User: What are the two starting sequences?

Model: The target, a PRC-barrel domain-containing protein or one domain of it: MVVNEREINSIVGLDAFTDKGFFCGKVSDVELDLSKFRLRTVIIDAAKGSYLASVVGDKKGVKVPFPMVQAVNDILIIKHIKHSVPDDIPDDDE

The starting minibinder, 73 residues long: SEKIREIARIALQAQLAHNRIMSELEDEFEREVEENPGVDEKALKAELKAKMEISTEIHDKIMEALKEALEAQ

Predicted structure:
């Protein structure tokens, strides 16, 4: 990284890719959890023909939970979505 | 101010680090299931949940400390 660290507001406008290198679209917004002092959600406008469009359809305003975000620099990287696995592993406590 | 921006940068990096740890734990669980047919998946999920809970507790304490540092500005 050649430049200074990015402010949270600079996340909007970044191109988003998966950690497998597939293009998703552009970050259009973020949602904060002020009580916990952390990012909650990244809003991505899915590009036509992109990986994200193949998962959720060609649409704006796709809400991606911030826990899926793996890196933020000049681009945003999200964890590649496996067909049947959610962000969190469900637990069946006995 | 510059201190506020610095604290925000550290908080972002802490969140990203936590996300990577959680992802690595999930990947490890998936590999164990794939490599060990017949394994007790419920027991493995409980173990994964325990590891994720420990990581989340540490992360929450870090984020609370950063929030307190921001409020002192």

User: Where does the binder sit?

Model: Two binder helices lie against a mix of target strands, loops and short helices. On the first, Leu16 rests among the target's Phe66, Val69, Ala71 and Val72, while Gln15, Asn19 and Arg20 hydrogen bond to the target backbone. Further along, Asp27 and Glu30 form salt bridges with target Lys79 and Lys82. The second helix sets Met63, Leu66, Lys67 and Leu70 around target Phe37 and pairs Asp60 with target Arg38.

These structures, and all the effects on binding discussed here, come from a prediction model, not from laboratory measurements. Each mutant alters the binder and is compared with the reference, the best design up to that point.

User: What happens with Arg5Ala and Leu66Gln together?

Model: This mutant is predicted to bind worse. Position 5, on the first helix, only grazes the target with either side chain. Leu66 lies against target Phe37, which the polar glutamine hardly reaches, and binder Glu30 also stops packing against target Lys82. Poorer cover for the aromatic ring is a plausible cause, though the mutations are not separated.

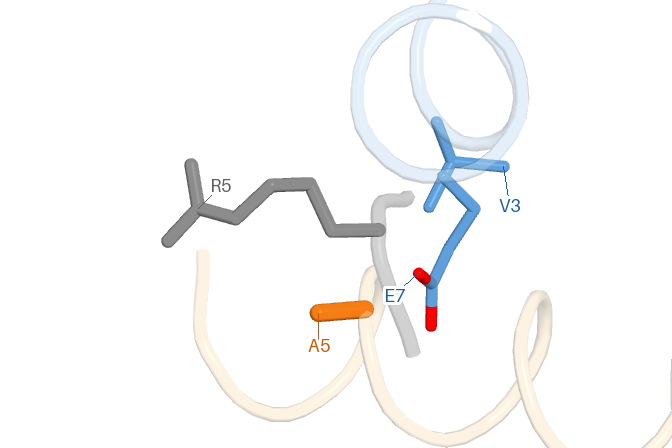
Arg5Ala beside target Val3 and Glu7, with the old side chain in gray, the new one in orange and target residues in blue. In every panel, a dashed line is a polar contact in that particular model; a bond that most other predictions lack is treated as absent in the text.

User: How about Ala11Pro with Leu16Phe?

Model: The calculation strongly disfavors the pair and finds no reliable binding arrangement. In the reference, Ala11 touches target Phe37 and Leu16 fills the hydrophobic patch by target Phe66. Proline can disrupt the first helix and phenylalanine may crowd the patch, so either could be responsible.

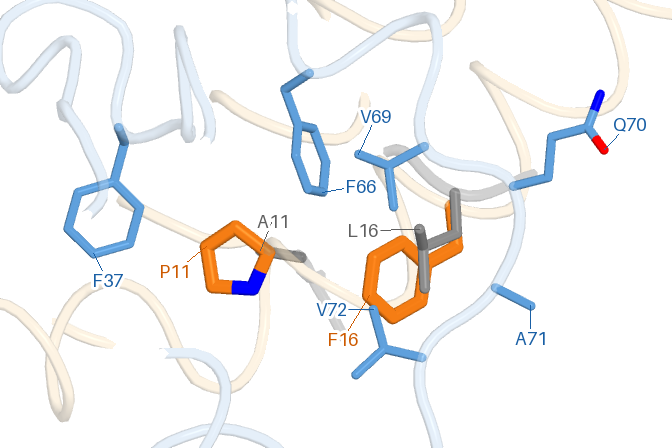
Ala11Pro and Leu16Phe with target Phe37, Phe66, Val69, Ala71 and Val72.

User: And Leu16Ser on its own?

Model: It is predicted to bind far worse, and the binder cannot be placed with confidence. Serine is short and polar, so it probably cannot replace leucine's nonpolar contact with target Phe66, Val69, Ala71 and Val72.

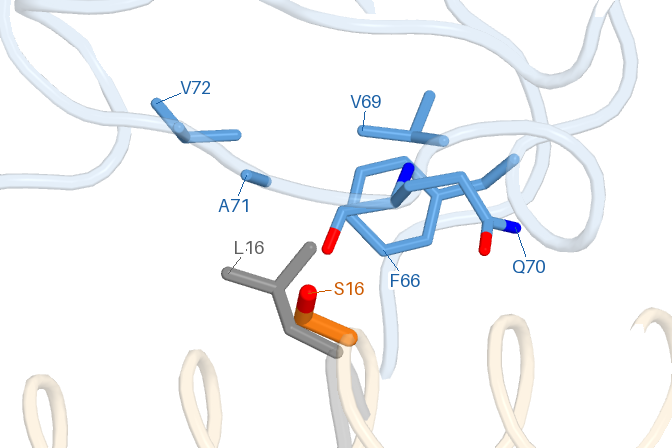
Leu16Ser, laid onto the earlier design's pose, near target Phe66, Val69, Ala71 and Val72.

User: What does Asp27Arg do?

Model: Predicted binding is much worse, with no dependable model of the complex. Asp27 forms a salt bridge with target Lys79. Arginine puts a longer, positive side chain opposite that lysine, which likely turns attraction into repulsion.

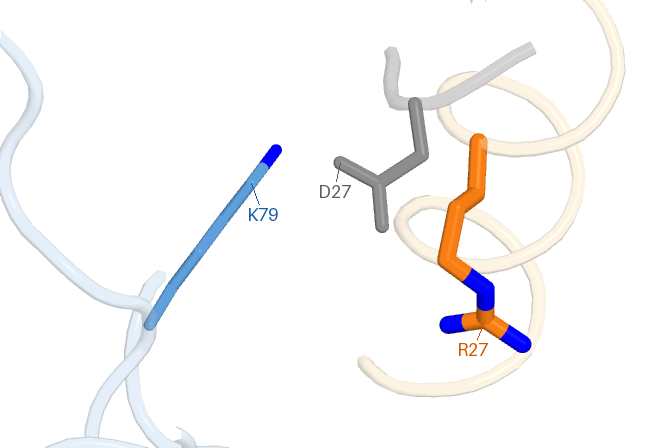
Asp27Arg and target Lys79.

User: What about Arg9Tyr plus Lys67Gly?

Model: The calculation disfavors this mutant. On the first helix, Tyr9 reaches target Glu7, where arginine has no steady partner. On the second, glycine gives up both Lys67's hydrogen bond to the backbone of target Ser35 and its contact with target Phe37. Packing of binder Leu12 against target Phe66, and of Glu30 against target Lys82, disappears too. These losses may outweigh the gain, and glycine also tends to destabilize helices.

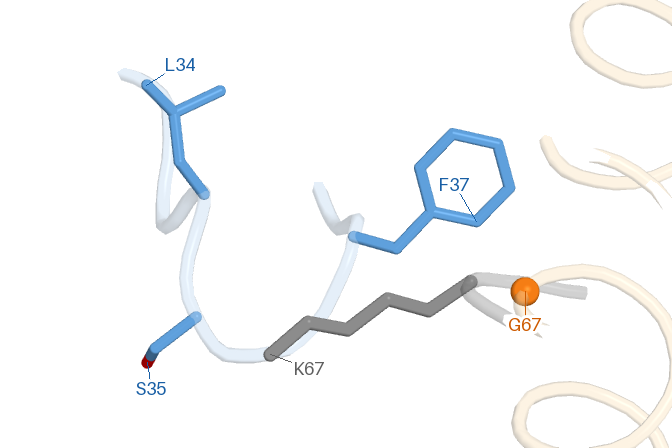
Lys67Gly near target Leu34, Ser35 and Phe37.

User: How does Leu16Ala fare?

Model: It is predicted to bind worse. Alanine touches target Val69, Gln70 and Ala71 but misses Phe66 and Val72, and the binder shifts. Binder Arg9 and Gln13 gain hydrogen bonds to the target backbone, while Gln15 loses its bond to target Leu39. The new position apparently does not make up for the missing nonpolar bulk.

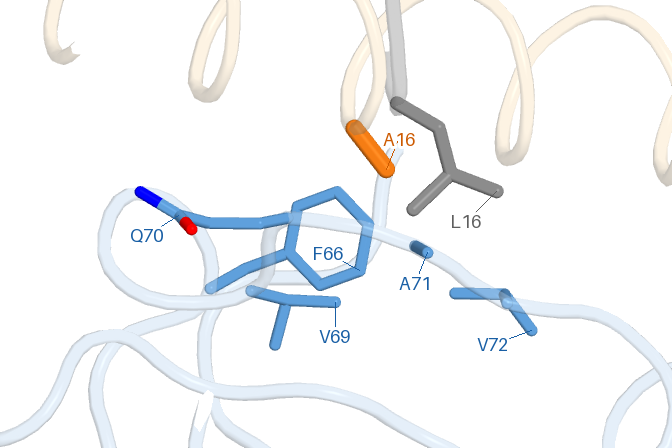
Leu16Ala with target Phe66, Val69, Gln70, Ala71 and Val72.

User: And Leu16Tyr combined with Lys42Arg?

Model: This pair is heavily disfavored by the calculation, leaving the binder's placement uncertain. Lys42, on the second helix, has no steady target contact, and arginine keeps its charge. Suspicion therefore falls on the bulky tyrosine in the patch around target Phe66, although it is not tested alone.

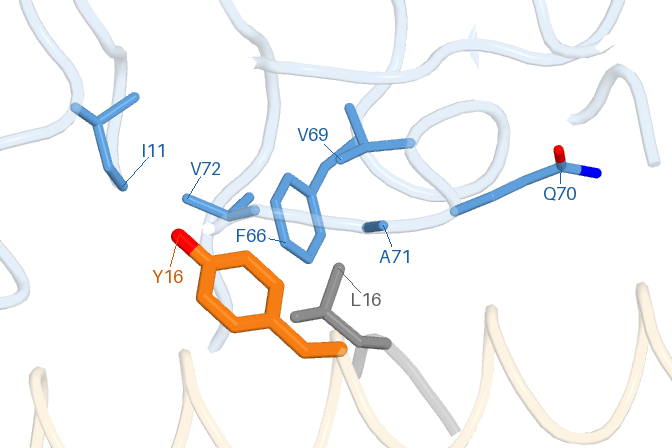
Leu16Tyr among target Ile11, Phe66, Val69, Ala71 and Val72.

User: What comes of His59Met with Ile62Thr?

Model: This mutant is predicted to bind better and becomes the reference, so both mutations carry forward. Both lie on the second helix. Position 59 only brushes target Arg38 before and after, position 62 has no steady target contact, and binder Met63 actually loses its contact with target Phe37. The contacts do not explain the gain, and neither mutation can be credited alone.

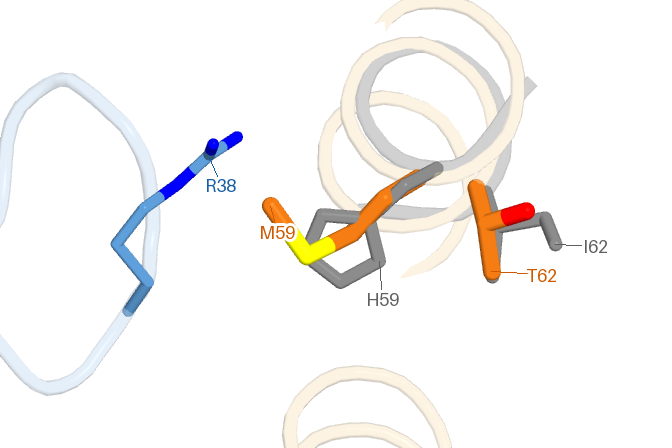
His59Met and Ile62Thr near target Arg38.

User: What about Met63Phe and Leu70Asn?

Model: Together they are predicted to bind far worse, and no trustworthy complex emerges. In the reference, Met63 lies along target Arg38 and Leu70 against target Phe37. A rigid ring may not fit where flexible methionine does, and asparagine offers Phe37 little hydrophobic surface. Either or both could matter.

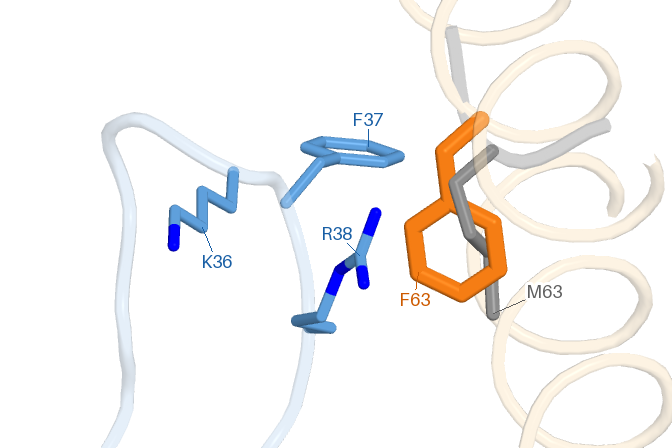
Met63Phe beside target Lys36, Phe37 and Arg38.

User: What does Leu16Phe do by itself?

Model: The calculation strongly disfavors it, again without a reliable arrangement. This mutation is thus damaging even without a proline at position 11. Phenylalanine is hydrophobic like leucine, so the likely problem is its size and flat shape in the space between target Phe66 and Val72.

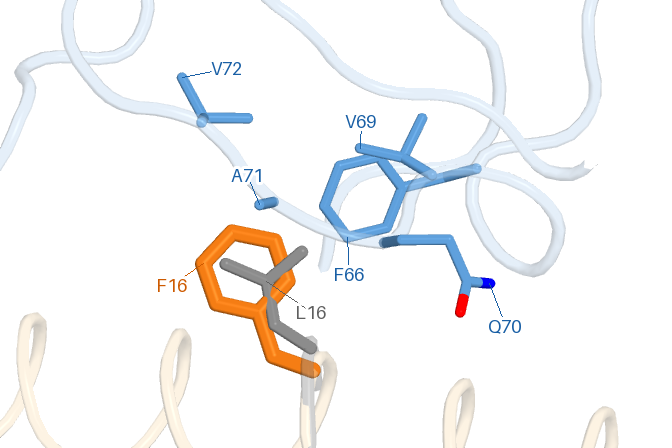
Leu16Phe with target Phe66, Val69, Gln70, Ala71 and Val72.

User: And Ala11Asp with Met63Arg?

Model: Predicted binding is far worse, and the model cannot settle on a placement. Aspartate brings a charge to where Ala11 meets the nonpolar ring of target Phe37. Arginine puts a positive charge where Met63 meets target Arg38. Both look like chemical mismatches, but their shares are unknown.

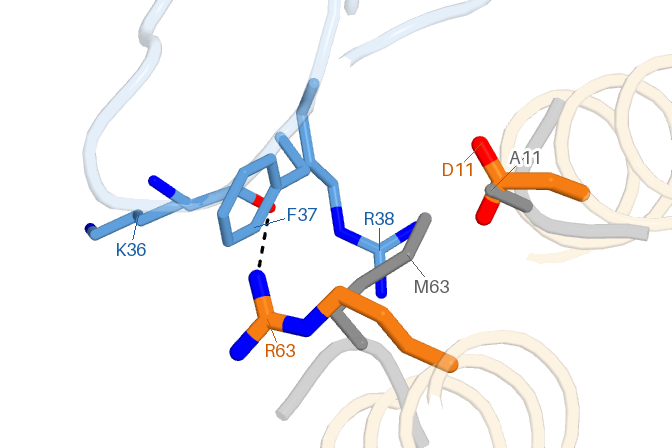
Ala11Asp and Met63Arg near target Lys36, Phe37 and Arg38.

User: How does Leu16Val compare?

Model: It is predicted to bind about as well as the reference, which stays unchanged. Valine keeps target Phe66 and touches Gln70, but lets go of Val69, Ala71 and Val72. Binder Gln13 gains a hydrogen bond to the backbone of target Val72, while Lys67 loses its bond to target Ser35. Taken together, the mutants here suggest that the patch suits a medium-sized, branched, nonpolar side chain.

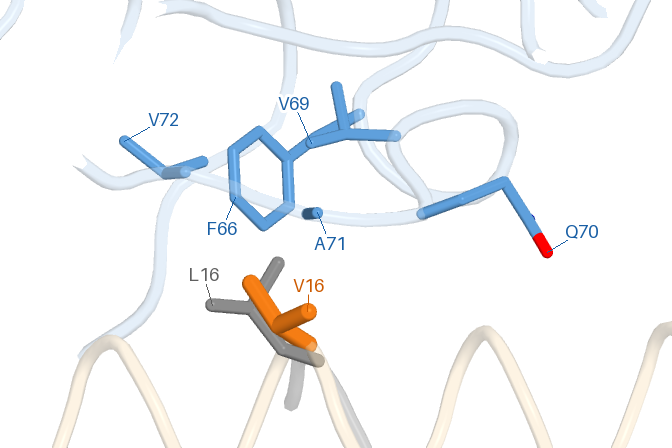
Leu16Val with target Phe66, Val69, Gln70, Ala71 and Val72.

User: What is the effect of Glu30His?

Model: The calculation is essentially indifferent, so the reference keeps glutamate. The salt bridge with target Lys82 disappears, and histidine finds no steady partner. This pairing at the edge of the interface seems dispensable. Unlike Asp27Arg, though, the mutation removes a charge without reversing it.

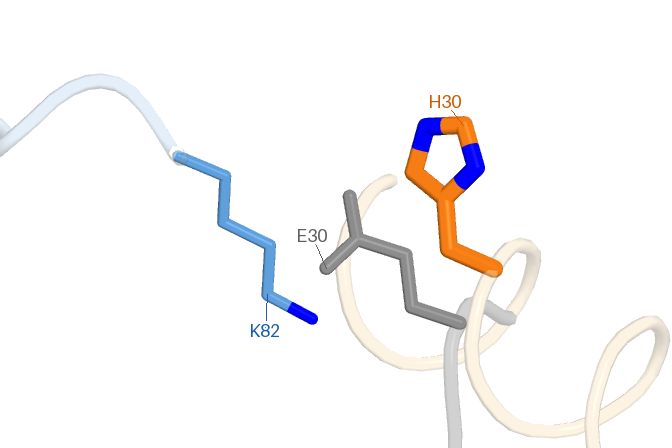
Glu30His and target Lys82.

User: And Arg5Ile?

Model: Predicted binding hardly changes, and the mutation is not kept. Arg5 has no steady contact in the current reference, and isoleucine only skims target Glu7. Binder Ile7 loses a contact it has with target Phe37 in the reference. Position 5 appears to contribute little.

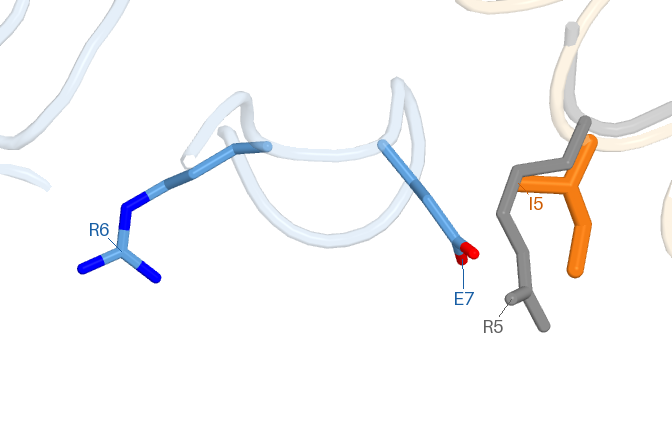
Arg5Ile near target Arg6 and Glu7.

User: What about Ala11Asn together with Ser23Thr?

Model: This mutant is disfavored by the calculation. Asn11 still touches target Phe37 and adds a hydrogen bond to its backbone. Thr23, further along the first helix, still touches target Lys79 but moves serine's hydrogen bond from that lysine to target Gln70. Binder Lys67 loses its bond to target Ser35. The new bonds may not repay the cost of burying polar groups, and both replacements are poorer helix formers, but the cause is not isolated.

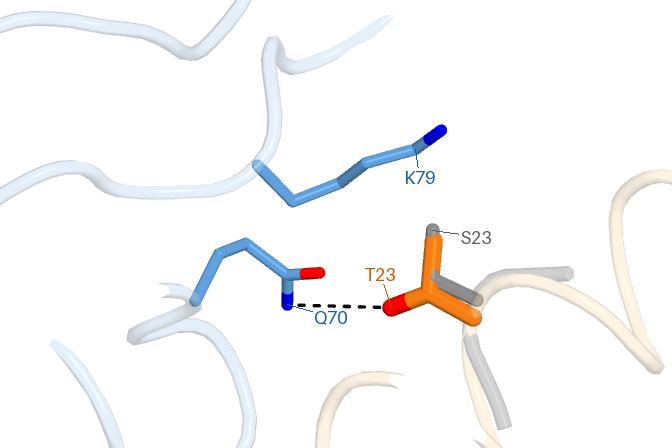
Ser23Thr with target Gln70 and Lys79.

User: How does Leu12Trp turn out?

Model: It is predicted to bind much worse, with no credible bound arrangement. Leu12 sits one helical turn from Leu16 and also touches target Phe66. Tryptophan's double ring is probably too large for that space.

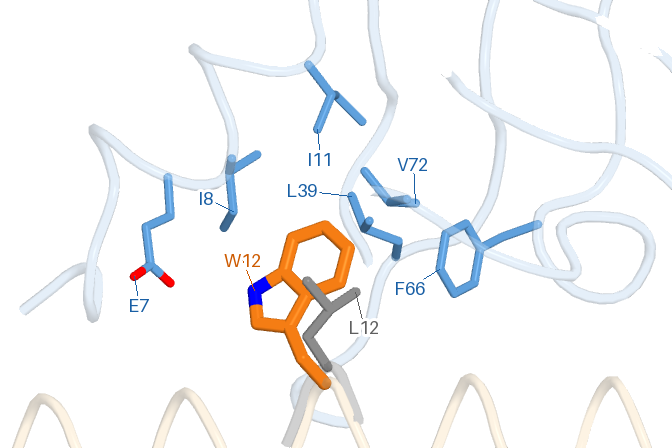
Leu12Trp among target Ile8, Ile11, Leu39, Phe66 and Val72.

User: What does Ala8Leu do?

Model: The calculation favors it, and it joins the reference. Ala8, early in the first helix, has no steady target contact, whereas leucine reaches target Phe37. Neighboring binder Ile7 loses its own contact with that ring. The longer nonpolar side chain probably fills space that alanine leaves empty.

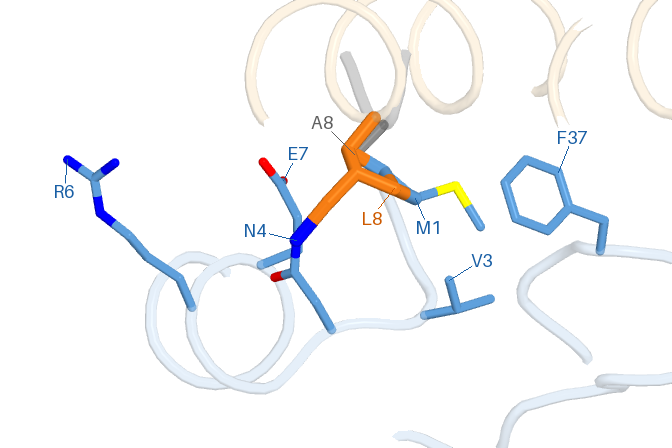
Ala8Leu near target Val3, Asn4, Glu7 and Phe37.

User: And Leu70Tyr?

Model: This mutant is predicted to bind better and becomes the new reference. Tyrosine, near the end of the second helix, lies against target Phe37 as leucine does, and binder Ile7 regains its contact with that residue. A broad aromatic face may cover Phe37 more fully, and this end of the interface seems to have room for it.

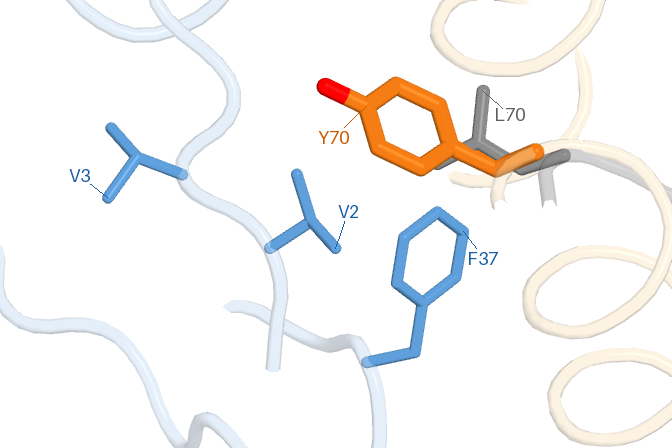
Leu70Tyr with target Val2, Val3 and Phe37.

User: What about Glu57Ala?

Model: Predicted binding is about the same, so the reference retains Glu57. Neither side chain at this second-helix position makes steady contact with the target, which fits the lack of effect.

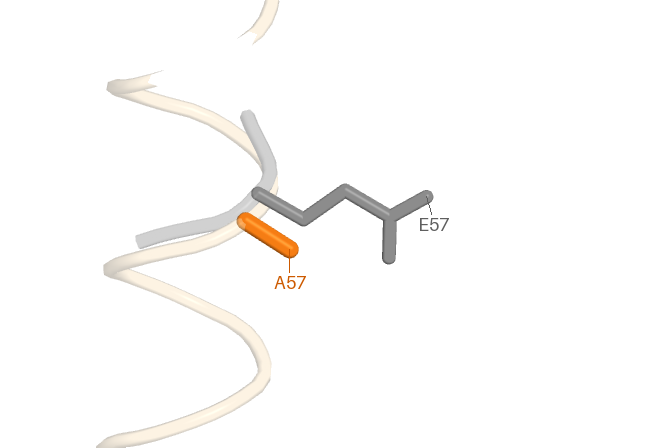
Glu57Ala, with no target residue close enough to be drawn.

User: Which design is best overall?

Model: It is the one carrying Ala8Leu, His59Met, Ile62Thr and Leu70Tyr. It is predicted to bind far better than the starting design, and its interface is modelled with confidence.

Its sequence: SEKIREILRIALQAQLAHNRIMSELEDEFEREVEENPGVDEKALKAELKAKMEISTEIMDKTMEALKEAYEAQ

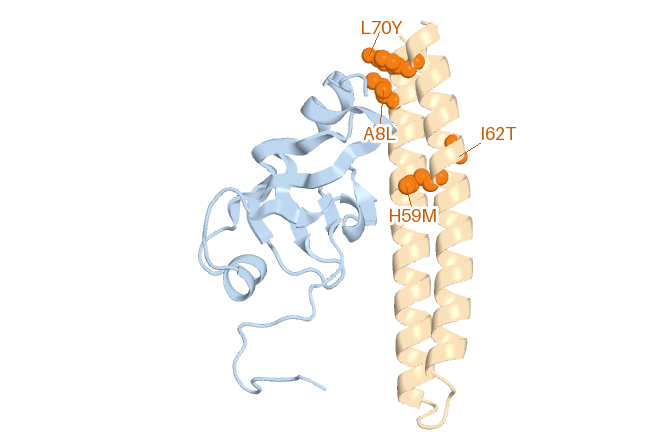
The whole final complex, with the target in pale blue, the binder in pale orange and the side chains that differ from the start as orange spheres.

User: So what does this target want from a binder?

Model: The predictions favor close hydrophobic cover around target Phe37, supplied by binder Ile7, Leu8, Ala11, Leu66, Lys67 and Tyr70. Larger side chains help at positions 8 and 70. Mutants that make position 11, 66 or 70 strongly polar fare worse, though each also carries another mutation.

The patch around target Phe66 appears to be more tightly limited in size. It favors leucine or valine at binder position 16, and disfavors alanine, serine and aromatic rings there, as well as tryptophan at position 12.

Among the polar contacts, the best design keeps hydrogen bonds from Gln15, Asn19, Arg20 and Lys67 to the target backbone, along with Ser23 and Asp27 facing target Lys79 and Asp60 facing target Arg38. The predictions favor aspartate over a positive charge at position 27, while positions 5, 30 and 57 tolerate change. They also favor Met59 and Thr62 as a pair, for reasons the contacts do not reveal.